Target, a signal peptidase from Hallella (possibly one domain of it): MVAVHAFAFAVCTLPTGFGNEYHKGDRVVVNKLVRDSFRRGDLVLYYPDWRVTSRYADSPMNIGRIEAIPGDTIRLGKDRFRIPLRCCHKCRCMDCKLYLVNTGQGQTLVHLHQIVGKAYRLTP

Starting binder, a nanobody: QVQLVETGGGLVQPGGSLRLSCTASGFTFRYYSMTWYRQAPGKQRELVAVIWNVGNGTNYTDSVRGRFTISRDNTKNMVYLQMNSLKPEDTAVYYCNVLGGDSWGQGTQVTVSS

Modelled complex:
């Protein structure tokens, strides 16, 4: 079902699969009212350019699945990287968090302010 | 499609230096974290270094920390690995990639031998 409120909802088509649950071409509804507390496995719509600070910017958007959240330790070969509970303050956001997001092509760190909302599959 | 071309390998004596380069195409380079891996004969491919897409953060495997430096040039879509104080144990084929990516180039051979 296409969302009727462009402010609160959007409909997107997945550009790639994510695990066994999501397939390329699946349609998802993005709930833009979900603004924080994203969890591992959530699909999110976000602005890949971290310098974009507006949720309504005229800039390219992408969708990806959260692989790691603040406080998680991720393995990088034999090394470990702990995602900080708050970002390093380089974006000057007081409450900004970093998430590791899988886009199907690779992984990228995404600031909370880049995330537009959480996506939900329309049908199983 | 993601394409990755590694260059700059060669034969060098222990204690020497090399700078590896990686040209990336087929994706928006500045949006992604980039990595270097290496694979010695008979060994599994292992992560060497990561450069994150935000800030100037980097991570290194213990055996290269302090000797290798990963860097990137987002205007040229290039990733670099400066390798100093090379040891025979660094002998391997070196590959760059997008963090978490599954598309691989041919790699570049680094041989450290007296």

The site combines target loops at Pro48–Arg51 and Thr103–Gly106, a strand running through Gln107–His111, and a hydrophobic patch around Leu76 and Phe81. The binder's CDR1 meets both loops, CDR2 covers the patch and part of the strand, and CDR3 forms a backbone hydrogen bond with target Gln107. Numbering is sequential along each chain, with no antibody scheme.

Nothing here is measured in the lab: both the structures and the effect of each change are computed predictions. Each variant is made from the current lead, initially the starting binder, and its changes are kept only if it ranks better.

## Variant 1: F27I/R30K

In CDR1, Phe27 grazes target Gln105, and Arg30 forms a salt bridge with target Asp49 near the target's like-charged Arg51. F27I/R30K is predicted to be neutral, so the current lead stays. Ile27 keeps the marginal contact, while Lys30 loses the salt bridge and remains near target Arg51. That bridge therefore seems dispensable.

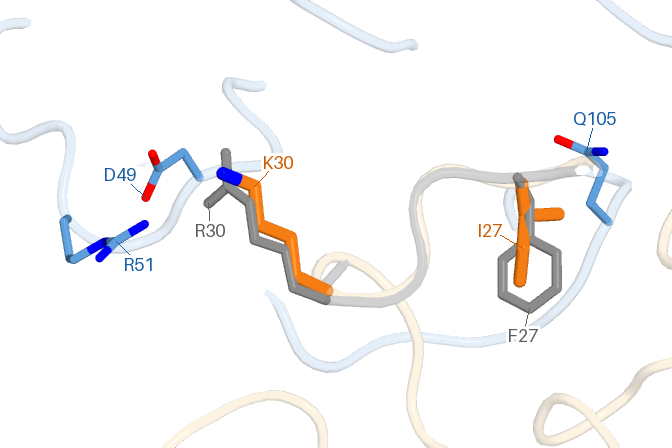
F27I/R30K, with old side chains in gray, new ones in orange, and target Asp49, Arg51 and Gln105 in blue. The close-ups each come from a single predicted structure, whose polar contacts are dashed; the text counts only contacts that most of the models share.

## Variant 2: G26R/L99I

Binder Gly26 lies at the edge of target Gln105, and CDR3 Leu99 rests against target Gln107, to which it bonds backbone to backbone. With G26R/L99I, predicted affinity decreases. Arg26 finds no stable partner, and Ile99 preserves both interactions. Binder Ser33 gains a backbone hydrogen bond to target Thr108, while binder Tyr32 leaves target Gly106. These small shifts do not clearly explain the decrease.

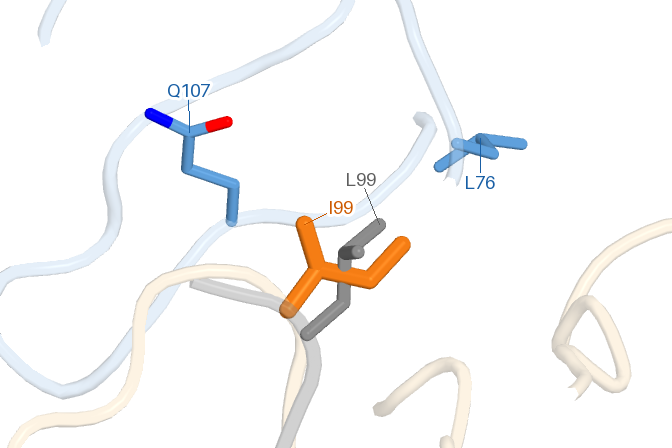
L99I beside target Leu76 and Gln107.

## Variant 3: Y31V

CDR1 Tyr31 lies against target Pro48 and Asp49 and makes a backbone hydrogen bond to target Thr108. Y31V ranks worse. The model cannot place this variant reliably, so its contacts are unknown. A short, branched valine probably cannot cover the proline and its neighbor as an aromatic ring does.

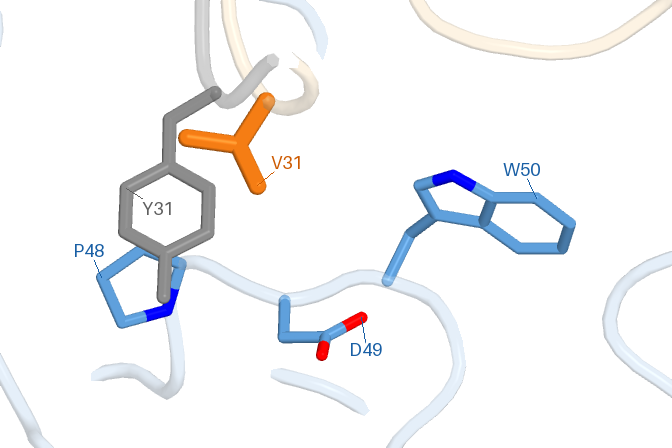
Y31V with target Pro48, Asp49 and Trp50.

## Variant 4: Y32T/L99E

CDR1 Tyr32 hydrogen-bonds to target Thr103 and Gln105 and contacts target Gly106, while binder Leu99 adjoins target Gln107. Y32T/L99E is far less likely to bind, by the model. No dependable complex emerges. Threonine probably lacks the reach for tyrosine's hydrogen bonds, and glutamate brings a charge near hydrophobic target side chains. Either could be responsible.

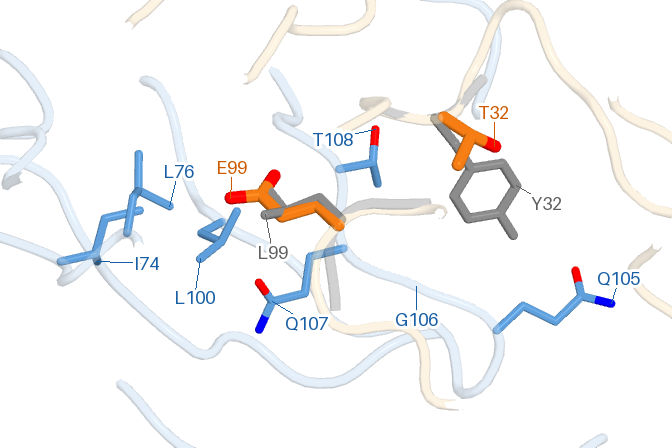
Y32T/L99E laid onto the earlier pose, with target Leu76, Leu100, Gln105 and Gln107.

## Variant 5: V54I/N56G

In CDR2, Val54 sits among target Trp50, Leu109 and His111, and Asn56 only brushes target Lys90. Predicted affinity increases with V54I/N56G, which becomes the current lead. Ile54 keeps valine's partners and adds target Val110, binder Asn53 gains packing against target Leu109, and Gly56 has no lasting contact. Isoleucine's extra carbon plausibly fills this largely nonpolar recess better, although glycine may also help by relaxing the loop.

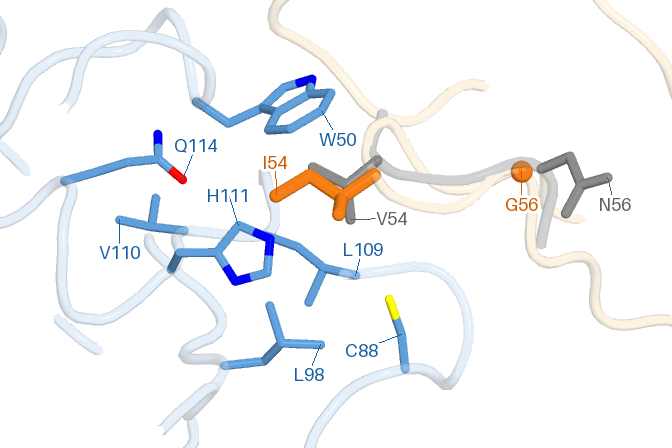
V54I/N56G near target Trp50, Leu109, Val110 and His111.

## Variant 6: V98T/G100Y

In CDR3, Val98 lightly touches target Gln105 and Gly106, and Gly100 skims target Gly106 and Gln107. V98T/G100Y is predicted to be strongly deleterious. The binder's placement becomes uncertain. Threonine adds a hydroxyl where a nonpolar group may be preferred, and tyrosine's rigid ring may crowd the target strand, but the effects cannot be separated.

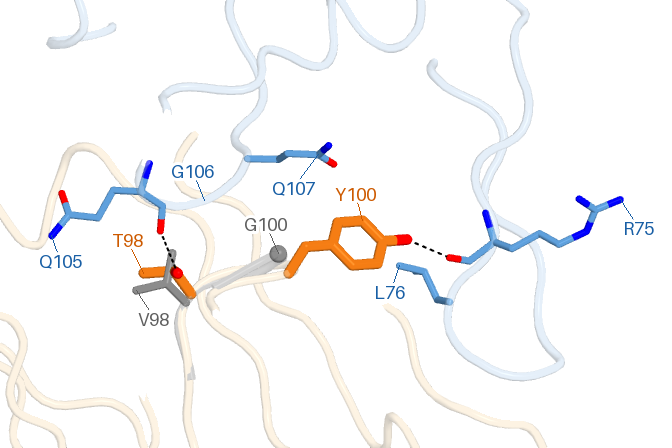
V98T/G100Y with target Arg75, Leu76 and Gln105–Gln107.

## Variant 7: R30D/I54V

Binder Arg30 pairs with target Asp49, and binder Ile54 contacts target Trp50 and Leu109–His111. Predicted binding is greatly reduced by R30D/I54V. There is no trustworthy structure to inspect. The return to valine undoes part of variant 5, and aspartate would face the target's negative Asp49. Since lysine is tolerated at position 30, repulsion is a likelier contributor than the missing salt bridge.

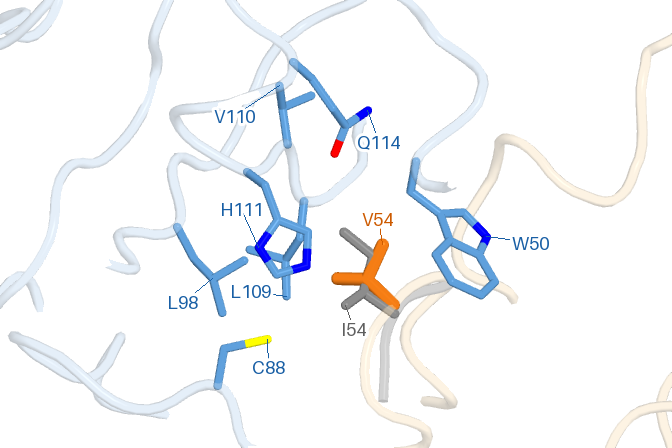
I54V among target Trp50, Leu109, Val110 and His111.

## Variant 8: R30P/S33E

Both changes fall in CDR1, where Arg30 bridges to target Asp49 and Ser33 sits just off target Gln107–Leu109. R30P/S33E ranks far worse. The model settles on no clear binding mode. Proline may distort the loop, and glutamate may be too large and too charged for the space beside the target strand.

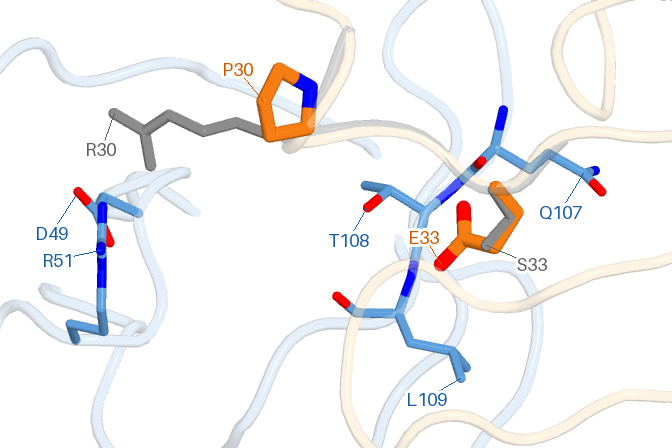
R30P/S33E superposed on the earlier pose, with target Asp49, Arg51 and Gln107–Leu109.

## Variant 9: W52K/N59S

CDR2 Trp52 covers target Leu76, Phe81 and Leu109, and binder Asn59 also meets the first two. With W52K/N59S, predicted affinity decreases sharply. New contacts cannot be assigned with confidence. A thin, charged lysine is probably a poor substitute for a broad ring on this hydrophobic patch, and the shorter serine may uncover more of it.

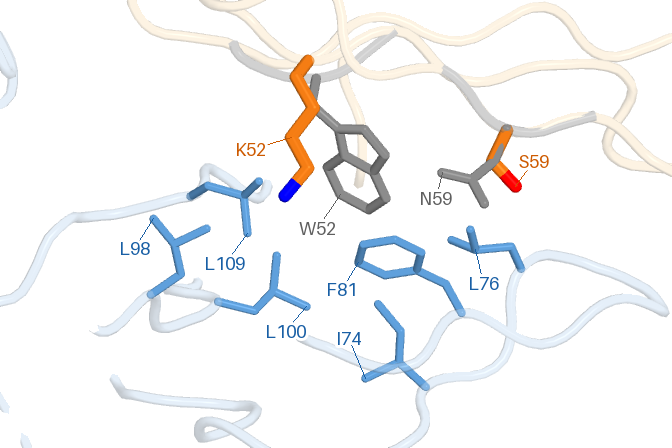
W52K/N59S laid onto the earlier pose, facing target Leu76, Phe81 and Leu109.

## Variant 10: G55S

CDR2 Gly55 makes only glancing contact with target Cys88 and Lys90. G55S is much less likely to bind, by the model. Its position on the target is unresolved. So large an effect from so small a side chain suggests that the loop relies on a backbone shape that glycine adopts most easily.

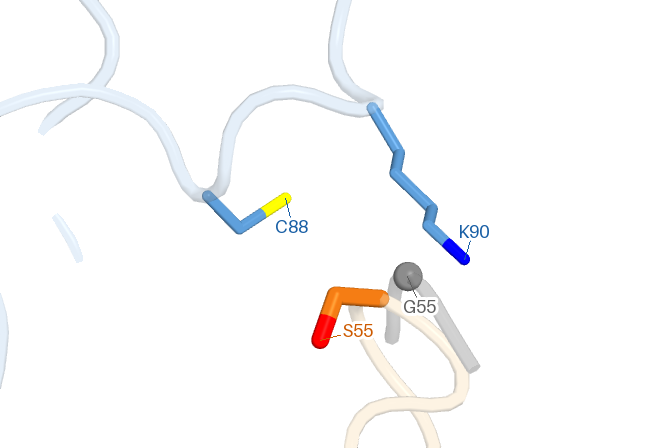
G55S superposed on the earlier pose, near target Cys88 and Lys90.

## Variant 11: V98L

CDR3 Val98 scarcely reaches target Gln105 and Gly106. V98L is predicted to be beneficial and joins the current lead. Leu98 now lies against both residues, although a backbone hydrogen bond from framework Thr61 to target Asp79 disappears. The longer side chain appears to close a gap while keeping the position nonpolar.

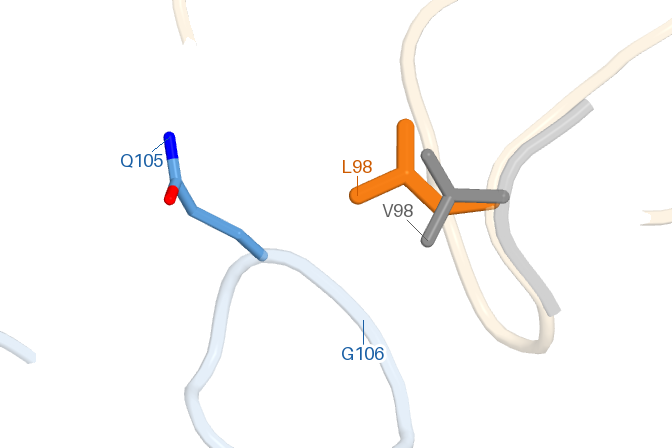
V98L beside target Gln105 and Gly106.

## Variant 12: L98V/L99F

Binder Leu98 contacts target Gln105 and Gly106, and binder Leu99 holds target Gln107. L98V/L99F ranks far worse. Phe99 keeps the backbone bond and adds target Ile74, Leu76 and Leu100, but Val98 falls back to marginal contact. CDR2 gains contacts with target Trp50 and Val110, while binder Tyr32 and Asn53 lose packing against target Gly106 and Thr108, respectively. The reversal probably costs something, and the ring may shift the binder; extra contacts need not mean a better fit.

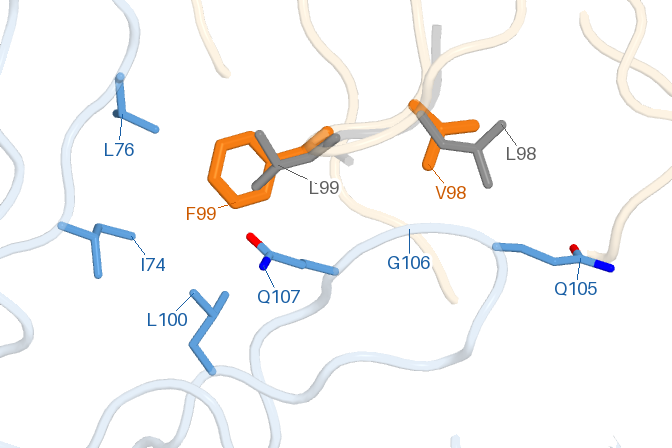
L98V/L99F with target Ile74, Leu76, Leu100 and Gln105–Gln107.

## Variant 13: S33G/N59K

In the current lead, Ser33 shares a backbone hydrogen bond with target Gln107, and binder Asn59 touches target Leu76. S33G/N59K greatly reduces predicted binding. Gly33 disengages, and Lys59 lies against target Phe81. Binder Thr61 gains a hydrogen bond to target Asp79, but binder Leu47, Trp52 and Asn53 each lose some packing. Glycine may loosen the pairing with the strand, or lysine may unsettle the hydrophobic patch.

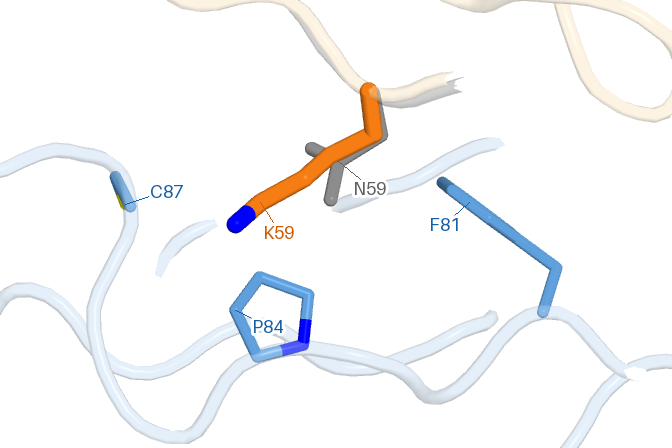
N59K near target Phe81, Pro84 and Cys87, with the old binder laid onto the new pose.

## Variant 14: L99Q

Binder Leu99 engages target Gln107 through packing and a backbone bond. L99Q is predicted to be highly deleterious. The model finds no convincing arrangement for the complex. Glutamine could make the same backbone bond, so the likely problem is its polar amide near target Ile74, Leu76 and Leu100, consistent with the variant carrying glutamate here.

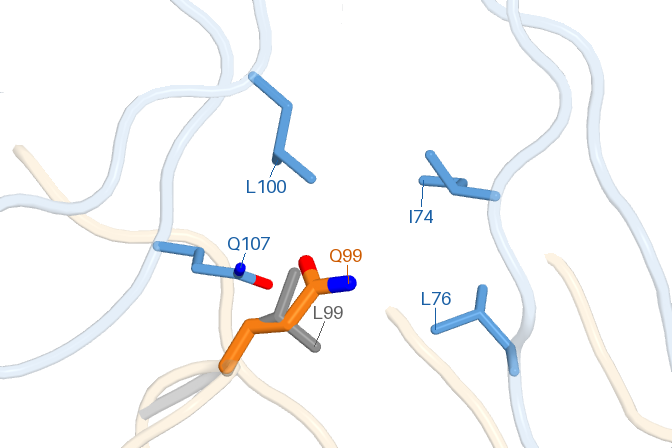
L99Q with target Ile74, Leu76, Leu100 and Gln107.

## Variant 15: N53L/G55A

CDR2 Asn53 hydrogen-bonds to target Thr108 and the backbone of target Leu109, while binder Gly55 grazes target Lys90. Predicted affinity decreases steeply with N53L/G55A. Leu53 only brushes target Pro48 and Thr108, Ala55 has no persistent partner, and binder Trp52 parts from target Leu76. Leucine cannot replace the amide's hydrogen bonds, which is a plausible cause, but G55S shows that losing the glycine could suffice.

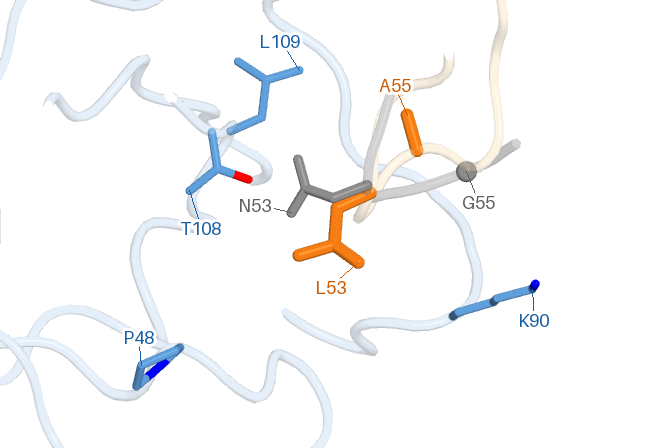
N53L/G55A near target Pro48, Lys90, Thr108 and Leu109.

## Variant 16: V50A/G100P

CDR2 Val50 rests on target Leu76, and CDR3 Gly100 borders target Gln105–Gln107. The model rates V50A/G100P far less likely to bind. It offers no reliable geometry. Alanine may leave a gap over the target leucine, and proline may bend the backbone next to binder Leu99's hydrogen bond.

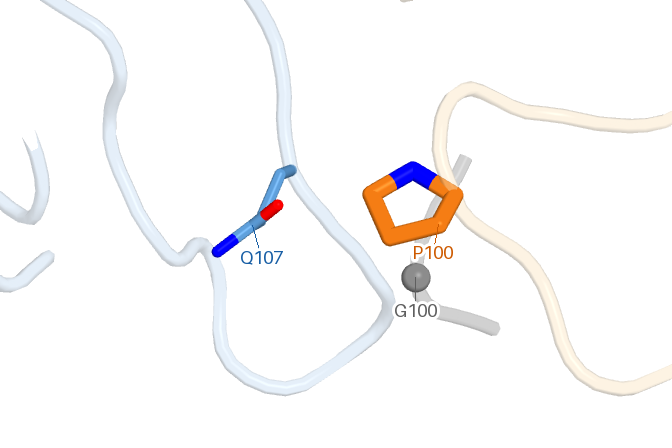
G100P beside target Gln107.

## Variant 17: G57S/G100Q

CDR2 Gly57 has no consistent target contact, and CDR3 Gly100 only skirts target Gln105–Gln107. Predicted binding is improved, and G57S/G100Q becomes the current lead. Ser57 meets target Pro84, and Gln100 spans target Leu76 and Gln107. Binder Trp52 moves from target Leu76 and Phe81 to target Ile83 and Pro84, while framework Leu47 picks up target Phe81. Both new side chains seem to use vacant space, so neither alone can be credited. Flexible glutamine may fit where tyrosine or proline would not.

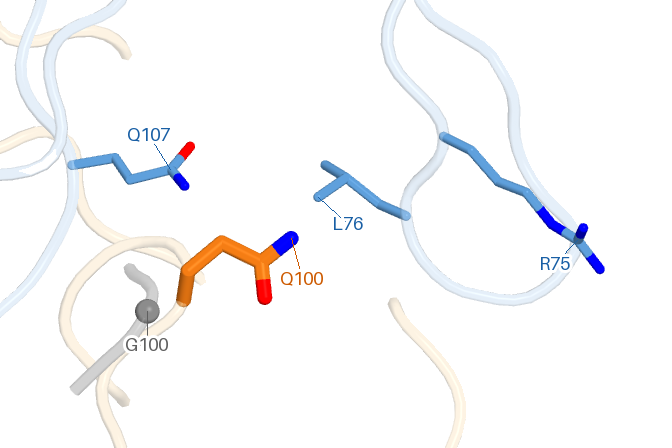
G100Q with target Arg75, Leu76 and Gln107.

## Variant 18: F27Y/G55R

Binder Phe27 lightly contacts target Gln105, and binder Gly55 now bonds backbone to backbone with target Cys87. F27Y/G55R ranks worse. Tyr27 stays peripheral, while Arg55 trades the backbone bond for a salt bridge with target Asp95. Binder Ser33 gains hydrogen bonds to target Thr108, but binder Tyr32 loses its bond to target Thr103. The new interactions apparently do not repay these losses, in keeping with a preference for glycine at position 55.

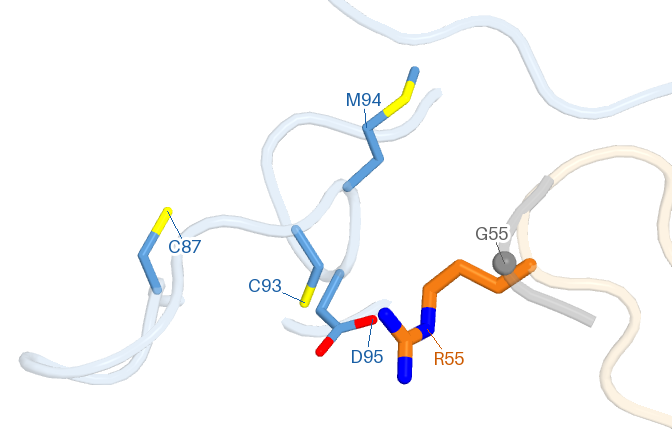
G55R near target Cys87, Cys93, Met94 and Asp95.

## The final design

The best design is variant 17, which carries V54I/N56G/G57S/V98L/G100Q. It ranks far better than the starting binder, and its interface is predicted with confidence.

Final sequence: QVQLVETGGGLVQPGGSLRLSCTASGFTFRYYSMTWYRQAPGKQRELVAVIWNIGGSTNYTDSVRGRFTISRDNTKNMVYLQMNSLKPEDTAVYYCNLLQGDSWGQGTQVTVSS

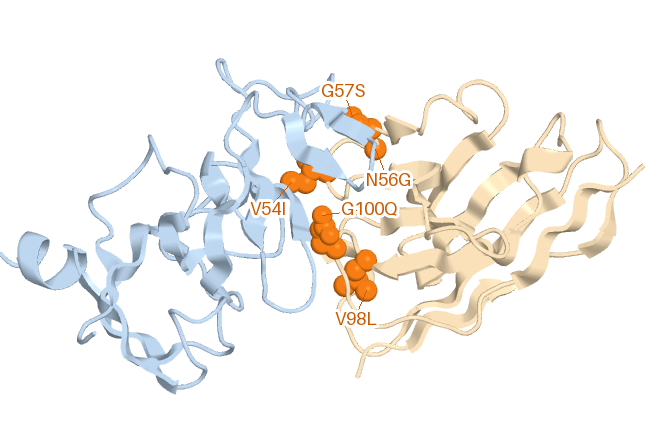
The final complex, with the target in pale blue, the binder in pale orange, and side chains that differ from the start as orange spheres.

## What the target wants

The predictions favor a binder that hydrogen-bonds along the target's Gln107–Leu109 strand and packs closely on either side. Binder Tyr31, Asn53 and Leu99 supply those bonds. In CDR1, the preference is for an aromatic ring at position 31, over target Pro48, and a tyrosine at 32 that reaches target Thr103 and Gln105. In CDR3, leucine is favored over valine at 98 and over glutamine at 99.

Paired changes suggest a large hydrophobic residue at binder position 52, isoleucine at 54 against target Trp50 and Leu109, glycine at 56, serine at 57 beside target Pro84, and glutamine at 100 beside target Leu76. Framework Leu47 helps cover the hydrophobic patch.

The predictions argue against replacing binder Gly55 or making position 99 polar. Less certainly, they disfavor acidic residues at binder positions 30 and 33, lysine at 52 and 59, proline at 30 and 100, and aromatic rings at 99 and 100. Overall, they favor modest side-chain extensions that preserve the hydrogen bonds to the target strand.